Side-chain replacements in an antibody Fv directed at a PRC-barrel domain protein

An arginine in a surface loop is the most distinctive residue of this site on the target, a PRC-barrel domain-containing protein from an uncultured Solirubrobacteraceae bacterium. Both chains of the starting antibody Fv converge on it. Nothing here was measured: all structures and outcomes are computed predictions.

Target sequence: MSDFFMFNETIGKRVEEKDDLEGYEVHARDGKVGTVMDVCDRPGESFIVVDTGRWLLSKKVVLPAGVLERVDHDADRIYVDRSRDEIKGAPAFDESFYRKPEYHEELKRHYTEA

Starting Fv: VH: DVQLQESGPSLVKPSQTLSLTCSVTGDSDADDDFSWIRKFPGNRLEYMGYVNYDGDTKYNPSLKSRISITRDTSKNQYYLDLNSVTTEDTATYYCANSFHDYWGQGTLVTVSA VL: DIVLTQSPATLSVTPGNSVSLSCRASQSLGKSLHWYQQKSHESPRLLIKYAKIRFSGIPSRFSGSGSGTDFTLSINSVETEDFGMYFCQQSSDLLETFGGGTKLEIK

Backbone model:
């Protein structure tokens, strides 16, 4: 069970408002990342899947719950506490692998190592 | 909001190069990407290709080496060049942003001798 | 290439009735399927993104469903302004493809 893949209490309440977050814009500290296309809200396995358009060759990125900083329902936006470069450097999305614990551990190492 | 507008010739002769410009105004994100799409007579839509914020491109294989999509970031403009056109390239040409929530109004290009 | 097959090609309906339009993909798209309306002499208009998310300003009578390979656009109580062409489009790949369209016309 990974606490990096758990929404904090404030974010968790926003996510429990169901399909609200699908379609939200995701913003890093230095610009837009993409649009939320899926939300997984399971303790220790919580994350969002973001369609980056053509910014990333994989098109999609998984953002662990631990990087979410704020959800703004008035602007339909999610803010993450990372830069675009940090997100671009993360282990690449793969449709058959992105739910695997091994991939989540790689993501945790990427976002928590200096 | 973002506004897109296509410009260029409405008539091009066979074997010439079709050159179009997409001008982007409003609250545009320099990190966005832009696509060219065309609509043939008979209502068939064809995705032509894109240029992303890094300048990377990818083109519909059906257009192979005839197509070039470029950008000028200082002017916020995006360009389509389609070489060696035939009458089968007669279509309405659109530009659109990465998520296609903004489209230009389209420009009809007729290829005729 | 990801092929999108729309059916029916033409759908005749009396205003006030409800309809469903089908889009079938040659491979799984997940939720990366979008629906557009295009009326004569207009640019395409985004209706539904990511299979089911209604775009801003789109009337609630439009809804989308499906995932993977089978997707449906539903219009409850068709209004006269709804007649025109409807296209599905996939963004699962970097190179998009469009379906052949369904023409919605008055019966």
């Amino acid at each position: 069970m990974s606490d990096f893949f758990m929404f904090n209490e404030t974010i968790g309440k926003r996510v429990e408002e169901k399909d609200d977050l699908e379609g939200y814009e995701v913003h890093a500290r230095d610009g837009k990342v993409g649009t939320v296309m899926d939300v997984c809200d399971r303790p220790g396995e919580s994350f969002i899947v973001v369609d980056t358009g053509r910014w990333l060759l994989s098109k999609k990125v998984v953002l662990p719950a631990g990087v979410l900083e704020r959800v703004d329902h008035d602007a339909d936006r999610i803010y993450v506490d990372r830069s675009r470069d940090e997100i671009k450097g993360a282990p690449a999305f793969d449709e058959s692998f992105y739910r695997k614990p091994e991939y989540h551990e790689e993501l945790k190492r990427h976002y928590t190592e200096a | 909001d973002v506004q897109l507008q296509e410009s260029g010739p409405s008539l091009v002769k066979p074997s010439q190069t079709l050159s179009l410009t997409c001008s982007v105004t409003g609250d545009s994100d320099a990190d966005d990407d832009f696509s060219w799409i065309r609509k043939f007579p008979g209502n068939r839509l064809e995705y032509m290709g894109y240029v992303n914020y890094d300048g990377d491109t990818k083109y519909n294989p059906s257009l192979k080496s005839r197509i070039s999509i470029t950008r000028d970031t200082s002017k916020n403009q995006y360009y389509l060049d389609l070489n060696s056109v035939t009458t089968e390239d007669t279509a309405t040409y659109y530009c659109a942003n990465s998520f296609h929530d903004y489209w230009g109004q389209g420009t009809l290009v007729t290829v005729s001798a | 290439d990801i092929v999108l097959t729309q059916s029916p090609a033409t759908l005749s309906v009396t205003p006030g009735n409800s309809v469903s339009l089908s889009c079938r993909a040659s491979q799984s798209l997940g939720k990366s399927l979008h629906w557009y309306q295009q009326k004569s002499h207009e640019s395409p208009r985004l209706l539904i993104k990511y299979a089911k998310i209604r775009f801003s300003g789109i009337p609630s009578r439009f809804s989308g469903s499906g995932s993977g390979t089978d997707f449906t656009l539903s219009i409850n109580s068709v209004e006269t302004e709804d007649f025109g062409m409807y296209f599905c489009q996939q963004s699962s790949d970097l190179l998009e493809t469009f379906g052949g369209g369904t023409k919605l016309e008055i019966k």

Numbering is sequential along each chain and follows no antibody scheme. The arginine is target R54, in a loop that also carries G53, W55, L57 and K59. Each mutant is compared with the baseline, the best design up to that point.

The first mutant, heavy-chain D32E, lengthens a CDR-H1 aspartate that has no steady contact with the target. It scores level with the baseline and is not adopted. The glutamate finds no lasting partner either, which probably explains the indifference.

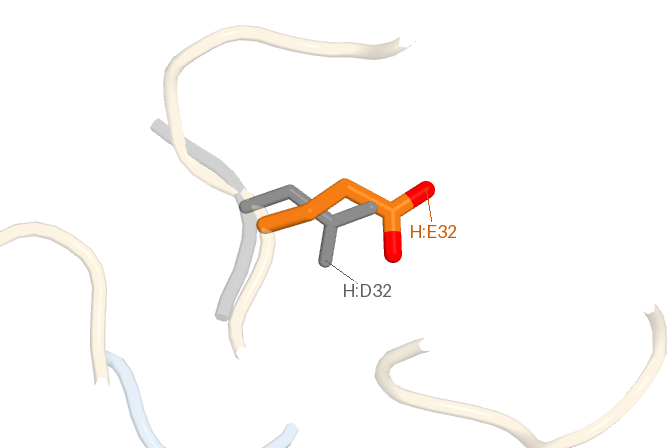
Heavy-chain D32E, with the old side chain in gray and the new one in orange; target residues, blue in these close-ups, are too distant to be drawn here. In every panel, a dashed line is a polar contact in that particular model; the text counts only contacts that most of the models share.

Light-chain S32Y + L94E replaces a serine that grazes target M37 and K60, and a leucine that lies against target R54, L57 and K59 while its backbone hydrogen-bonds to R54. The pair is expected to reduce affinity sharply, and no reliable binding geometry emerges. Glutamate might seem suited to such basic neighbors, but the leucine probably serves to cover L57 and the aliphatic stems of R54 and K59. The bulky tyrosine could also be responsible.

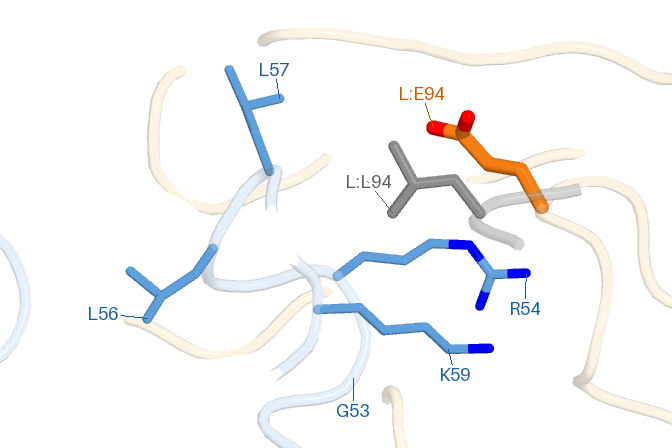
Light-chain L94E with target G53, R54, L56, L57 and K59.

Light-chain Y50I removes a CDR-L2 tyrosine that rests on target T35, M37 and D51 and hydrogen-bonds to D51. This mutant scores far below the baseline, and its placement on the target is uncertain. Isoleucine offers neither a flat ring to lay across these strand residues nor a hydroxyl for the aspartate, so the loss of one or both is the likely cause.

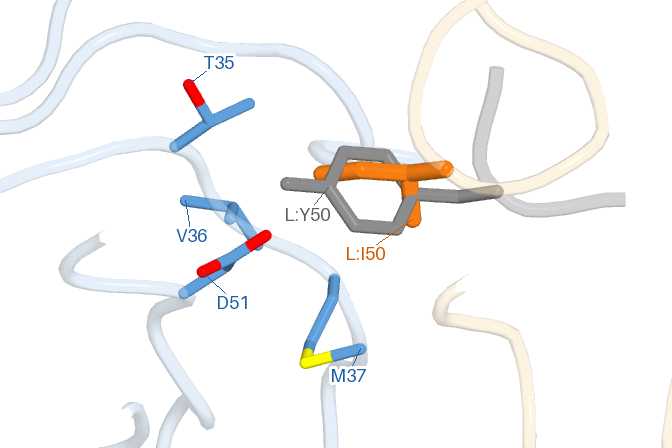
Light-chain Y50I with target T35, V36, M37 and D51.

In heavy-chain F99Y + light-chain K52S, the original phenylalanine sits against target G53 and the lysine forms a salt bridge with target E22. The combination is predicted to destabilize the complex severely, leaving no dependable arrangement to inspect. Serine cannot keep the ion pair, and tyrosine adds a polar group at a packing position, but this mutant cannot separate the two effects.

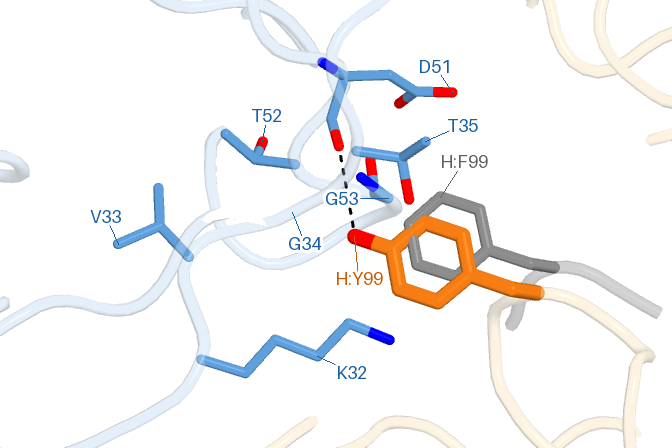
Heavy-chain F99Y with target K32, G34, T35, D51 and G53 among its neighbors.

Light-chain S91G + S92L alters adjacent CDR-L3 serines. The first hydrogen-bonds to target K59 through its backbone, and the second only brushes that lysine. The mutant outperforms the baseline in silico, and both replacements are carried forward. Glycine keeps the backbone bond, leucine lightly contacts target K59 and K60, and heavy-chain F99 gains packing on target G34. These modest changes do not clearly explain the gain, though the loop may settle more easily with a glycine.

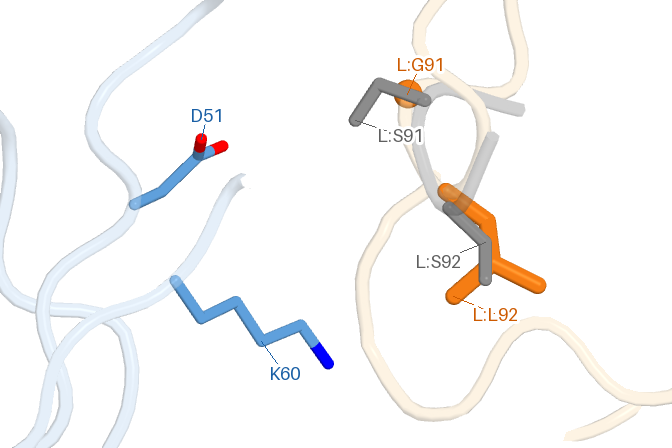
Light-chain S91G + S92L with target D51 and K60.

Heavy-chain S98D + light-chain I53V changes a CDR-H3 serine whose backbone hydrogen-bonds to target R54, and an isoleucine that lies on target E22 and G23. The pair is expected to enhance affinity and becomes the new baseline. The aspartate retains that bond, packs against target G53 and R54, and adds a salt bridge to R54 and a hydrogen bond to its backbone. The valine keeps only the E22 contact. Elsewhere, light-chain K52 gains a salt bridge with target D20, and heavy-chain D33 loses its bond to the R54 backbone. A carboxylate that engages both the charge and the main chain of the arginine is the plausible source of the gain, although it is not tested alone.

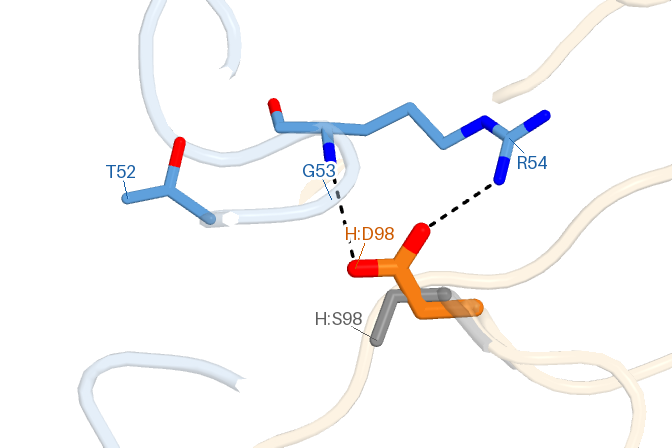
Heavy-chain S98D with target T52, G53 and R54.

Heavy-chain D98Y + light-chain S32I exchanges that aspartate, with its bonds to target R54, for an aromatic residue, and enlarges a serine that just reaches target M37. The mutant underperforms by a wide margin in silico and cannot be positioned with confidence. Tyrosine forfeits the salt bridge and may be too large for the space beside the loop. The isoleucine may contribute as well.

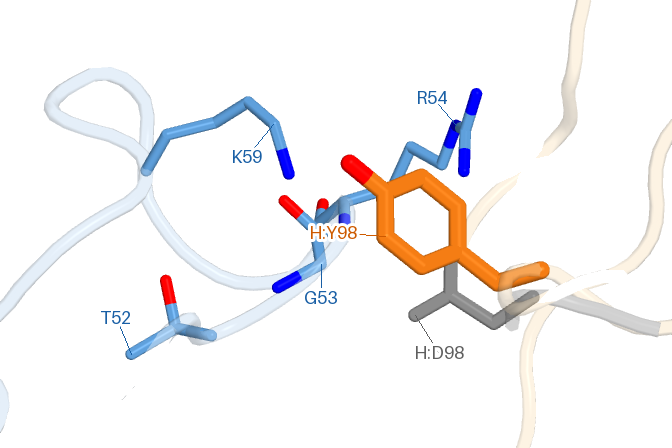
Heavy-chain D98Y, overlaid on the baseline pose, with target T52, G53, R54 and K59.

Heavy-chain F99Y is next made alone, in a baseline where the phenylalanine packs against target K32, G34, T35, D51 and G53. It scores far below that baseline. The tyrosine keeps most of the packing and hydrogen-bonds to the backbone of target D51 and G53, but the T35 contact disappears. Light-chain K31 also loses its packing on target E22, and light-chain K49 its hydrogen bond to the target G23 backbone. The hydroxyl may force a shift in a snug site, costing more than its bonds return. This replacement could therefore account for the earlier result with light-chain K52S.

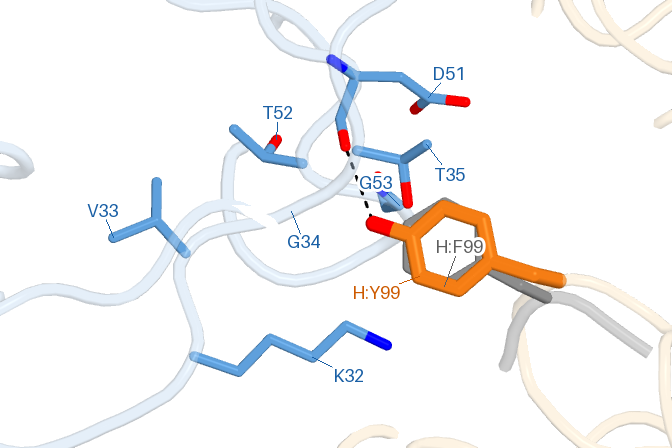
Heavy-chain F99Y with target K32, V33, G34, T35, D51, T52 and G53.

Light-chain D93Y replaces a CDR-L3 aspartate in marginal contact with target K59. The change is expected to reduce affinity and is dropped. The tyrosine is just as loosely engaged, and light-chain K31 no longer packs on target E22. The ring appears to add bulk without finding a surface to cover, but the contacts offer little further explanation.

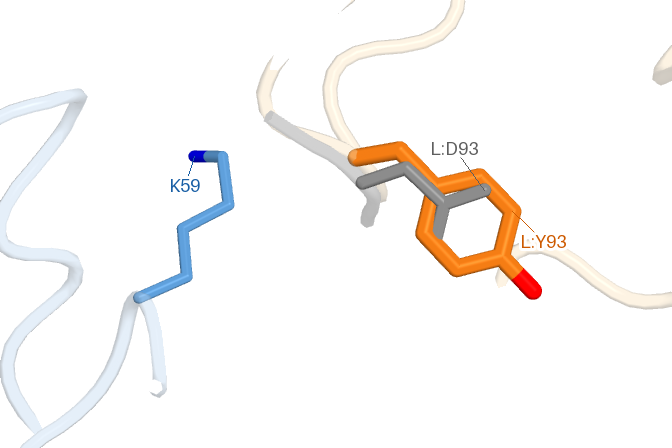
Light-chain D93Y with target K59.

Heavy-chain D33A shortens a CDR-H1 aspartate that formed a salt bridge with target R54 in the starting design but now only skims R54 and W55. It is predicted to stabilize the complex and joins the baseline. The alanine packs on R54, while neighboring heavy-chain D32 now lies against target W55 and pairs with target R84. Heavy-chain Y53 gains a hydrogen bond to target K88, though heavy-chain N52, D98 and F99 each give up some contact. With heavy-chain D98 already neutralizing the arginine, the aspartate had probably become a poorly compensated charge, better replaced by a methyl group.

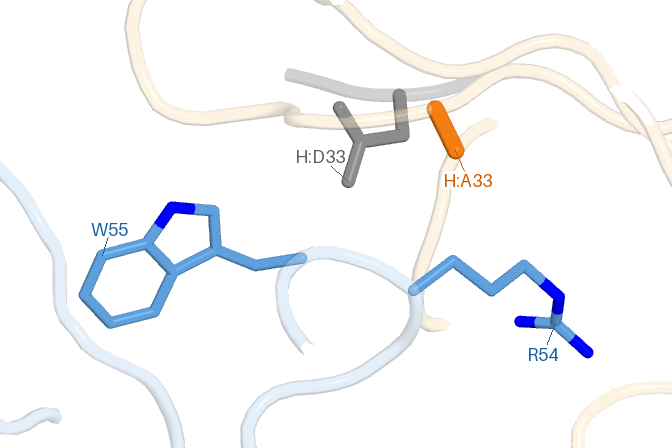
Heavy-chain D33A with target R54 and W55.

Heavy-chain Y50N + light-chain D93N replaces a CDR-H2 tyrosine that packs on target R54 and the aspartate at the fringe of target K59. A large reduction in affinity is expected. The heavy-chain asparagine still touches R54 and even hydrogen-bonds to it, while the light-chain asparagine stays peripheral. However, heavy-chain D98 loses the bond from its backbone to R54, and light-chain L94 comes away from target L57. An aromatic face may hold the arginine in place better than a small amide, although the light-chain change cannot be excluded.

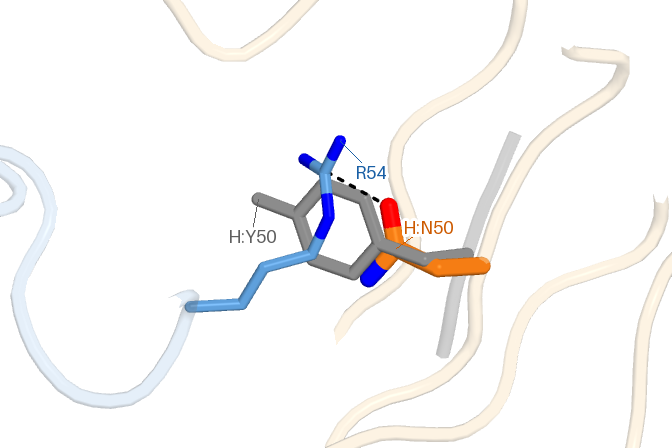
Heavy-chain Y50N with target R54.

Heavy-chain Y50I + light-chain K52F revisits the tyrosine against target R54 and also replaces the lysine paired with target D20. The mutant is predicted to destabilize the complex strongly, and no trustworthy binding mode remains. Isoleucine, like asparagine, lacks a ring for cation–π contact with arginine, while phenylalanine puts a nonpolar group beside an acidic loop. Either could be decisive.

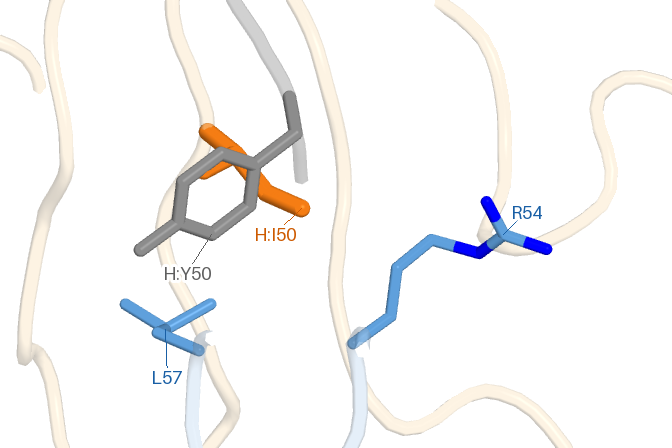
Heavy-chain Y50I with target R54 and L57.

Heavy-chain S35K + light-chain L94E changes a serine at the edge of target R54 and the leucine that covers target R54, L57 and K59. It scores far below the baseline, with the orientation of the Fv unresolved. A long cationic side chain would probably crowd and repel the arginine. Both mutants containing light-chain L94E fare very poorly, which casts suspicion on the glutamate without isolating it.

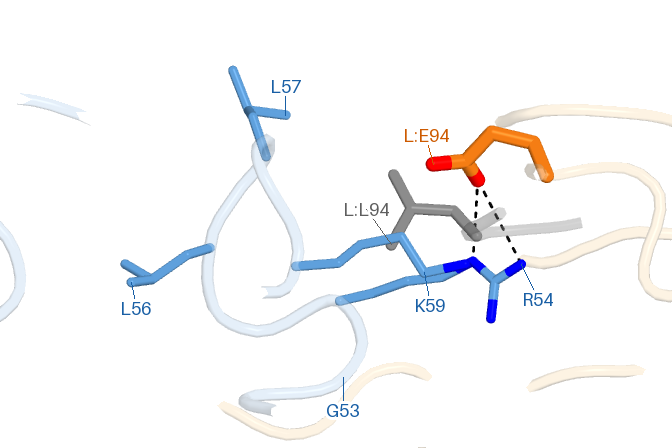
Light-chain L94E with target G53, R54, L56, L57 and K59.

Light-chain D93T + E96D replaces the aspartate that grazes target K59 and shortens a glutamate that forms a salt bridge with target R54. In silico it performs on a par with the baseline, which is retained. The new aspartate preserves the salt bridge, and threonine remains marginal. Heavy-chain D98 regains packing on R54, while heavy-chain Y53 loses its hydrogen bond to target W55. Charge appears to matter more than length at light-chain position 96, and position 93 seems not to require an acid.

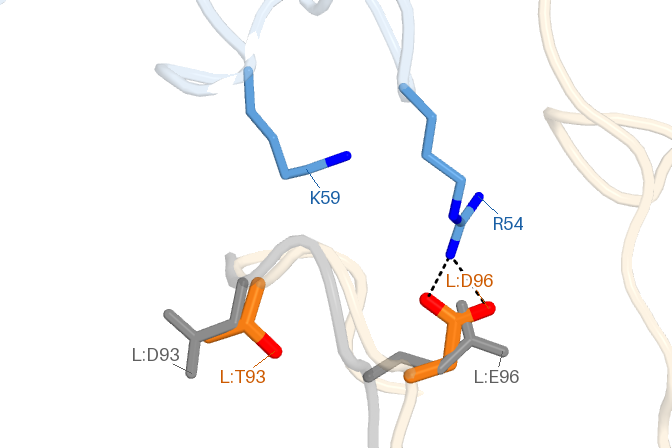
Light-chain D93T + E96D with target R54 and K59.

Heavy-chain D32E + D56S lengthens the aspartate that now contacts target W55 and R84, and replaces a CDR-H2 aspartate with no steady partner. Predicted affinity is essentially unchanged, and neither replacement is kept. Neither new residue holds a lasting contact, but heavy-chain D31 takes over the salt bridge with R84. Heavy-chain N52 recovers its bond to the target R54 backbone, while heavy-chain A30 and Y53 lose some contact. Neighboring acids in CDR-H1 can apparently stand in for one another.

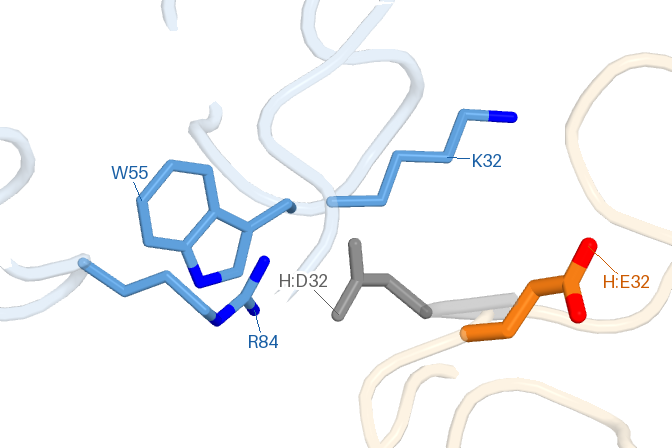
Heavy-chain D32E with target K32, W55 and R84.

The best design overall carries heavy-chain D33A + S98D and light-chain I53V + S91G + S92L. It scores far above the starting Fv, and its interface is predicted with confidence.

Final Fv: VH: DVQLQESGPSLVKPSQTLSLTCSVTGDSDADDAFSWIRKFPGNRLEYMGYVNYDGDTKYNPSLKSRISITRDTSKNQYYLDLNSVTTEDTATYYCANDFHDYWGQGTLVTVSA VL: DIVLTQSPATLSVTPGNSVSLSCRASQSLGKSLHWYQQKSHESPRLLIKYAKVRFSGIPSRFSGSGSGTDFTLSINSVETEDFGMYFCQQGLDLLETFGGGTKLEIK

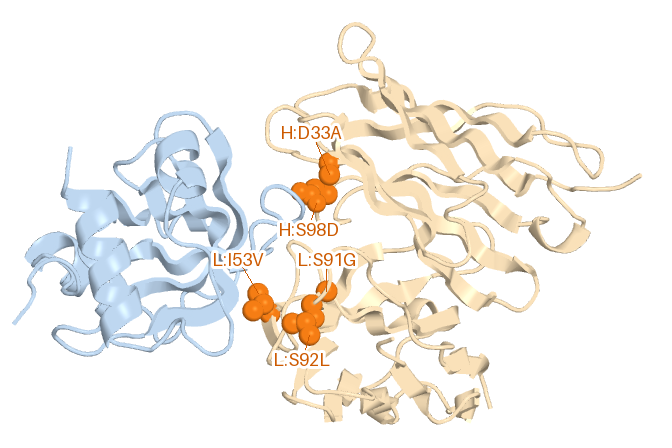
The final complex, with the target in pale blue, the Fv in pale orange and side chains that differ from the start as orange spheres.

The predictions favor a binder that encloses target R54 with both charge and packing: aspartate at heavy-chain 98, either acid at light-chain 96, an aromatic ring at heavy-chain 50, a hydrogen bond from heavy-chain Y47, and a small nonpolar residue at heavy-chain 33 once position 98 is acidic. Light-chain L94 covers target R54, L57 and K59. The clearest single-residue preferences are tyrosine at light-chain 50, over target T35, M37 and D51, and phenylalanine at heavy-chain 99, beside target G53. At the rim, light-chain K31 and K52 meet the target acids D20, E22 and D38, heavy-chain Y53 lies on target W55, and heavy-chain acids meet target R84 and K88.

The computed results argue against removing the ring at light-chain 50, adding a hydroxyl at heavy-chain 99 or placing tyrosine at light-chain 93. Less certainly, because these changes come only in pairs, they disfavor losing heavy-chain Y50 or D98 or light-chain K52, putting a charge at light-chain 94 or heavy-chain 35, and adding bulk at light-chain 32. An extra hydrogen bond is no guarantee of higher predicted affinity when the surrounding packing suffers.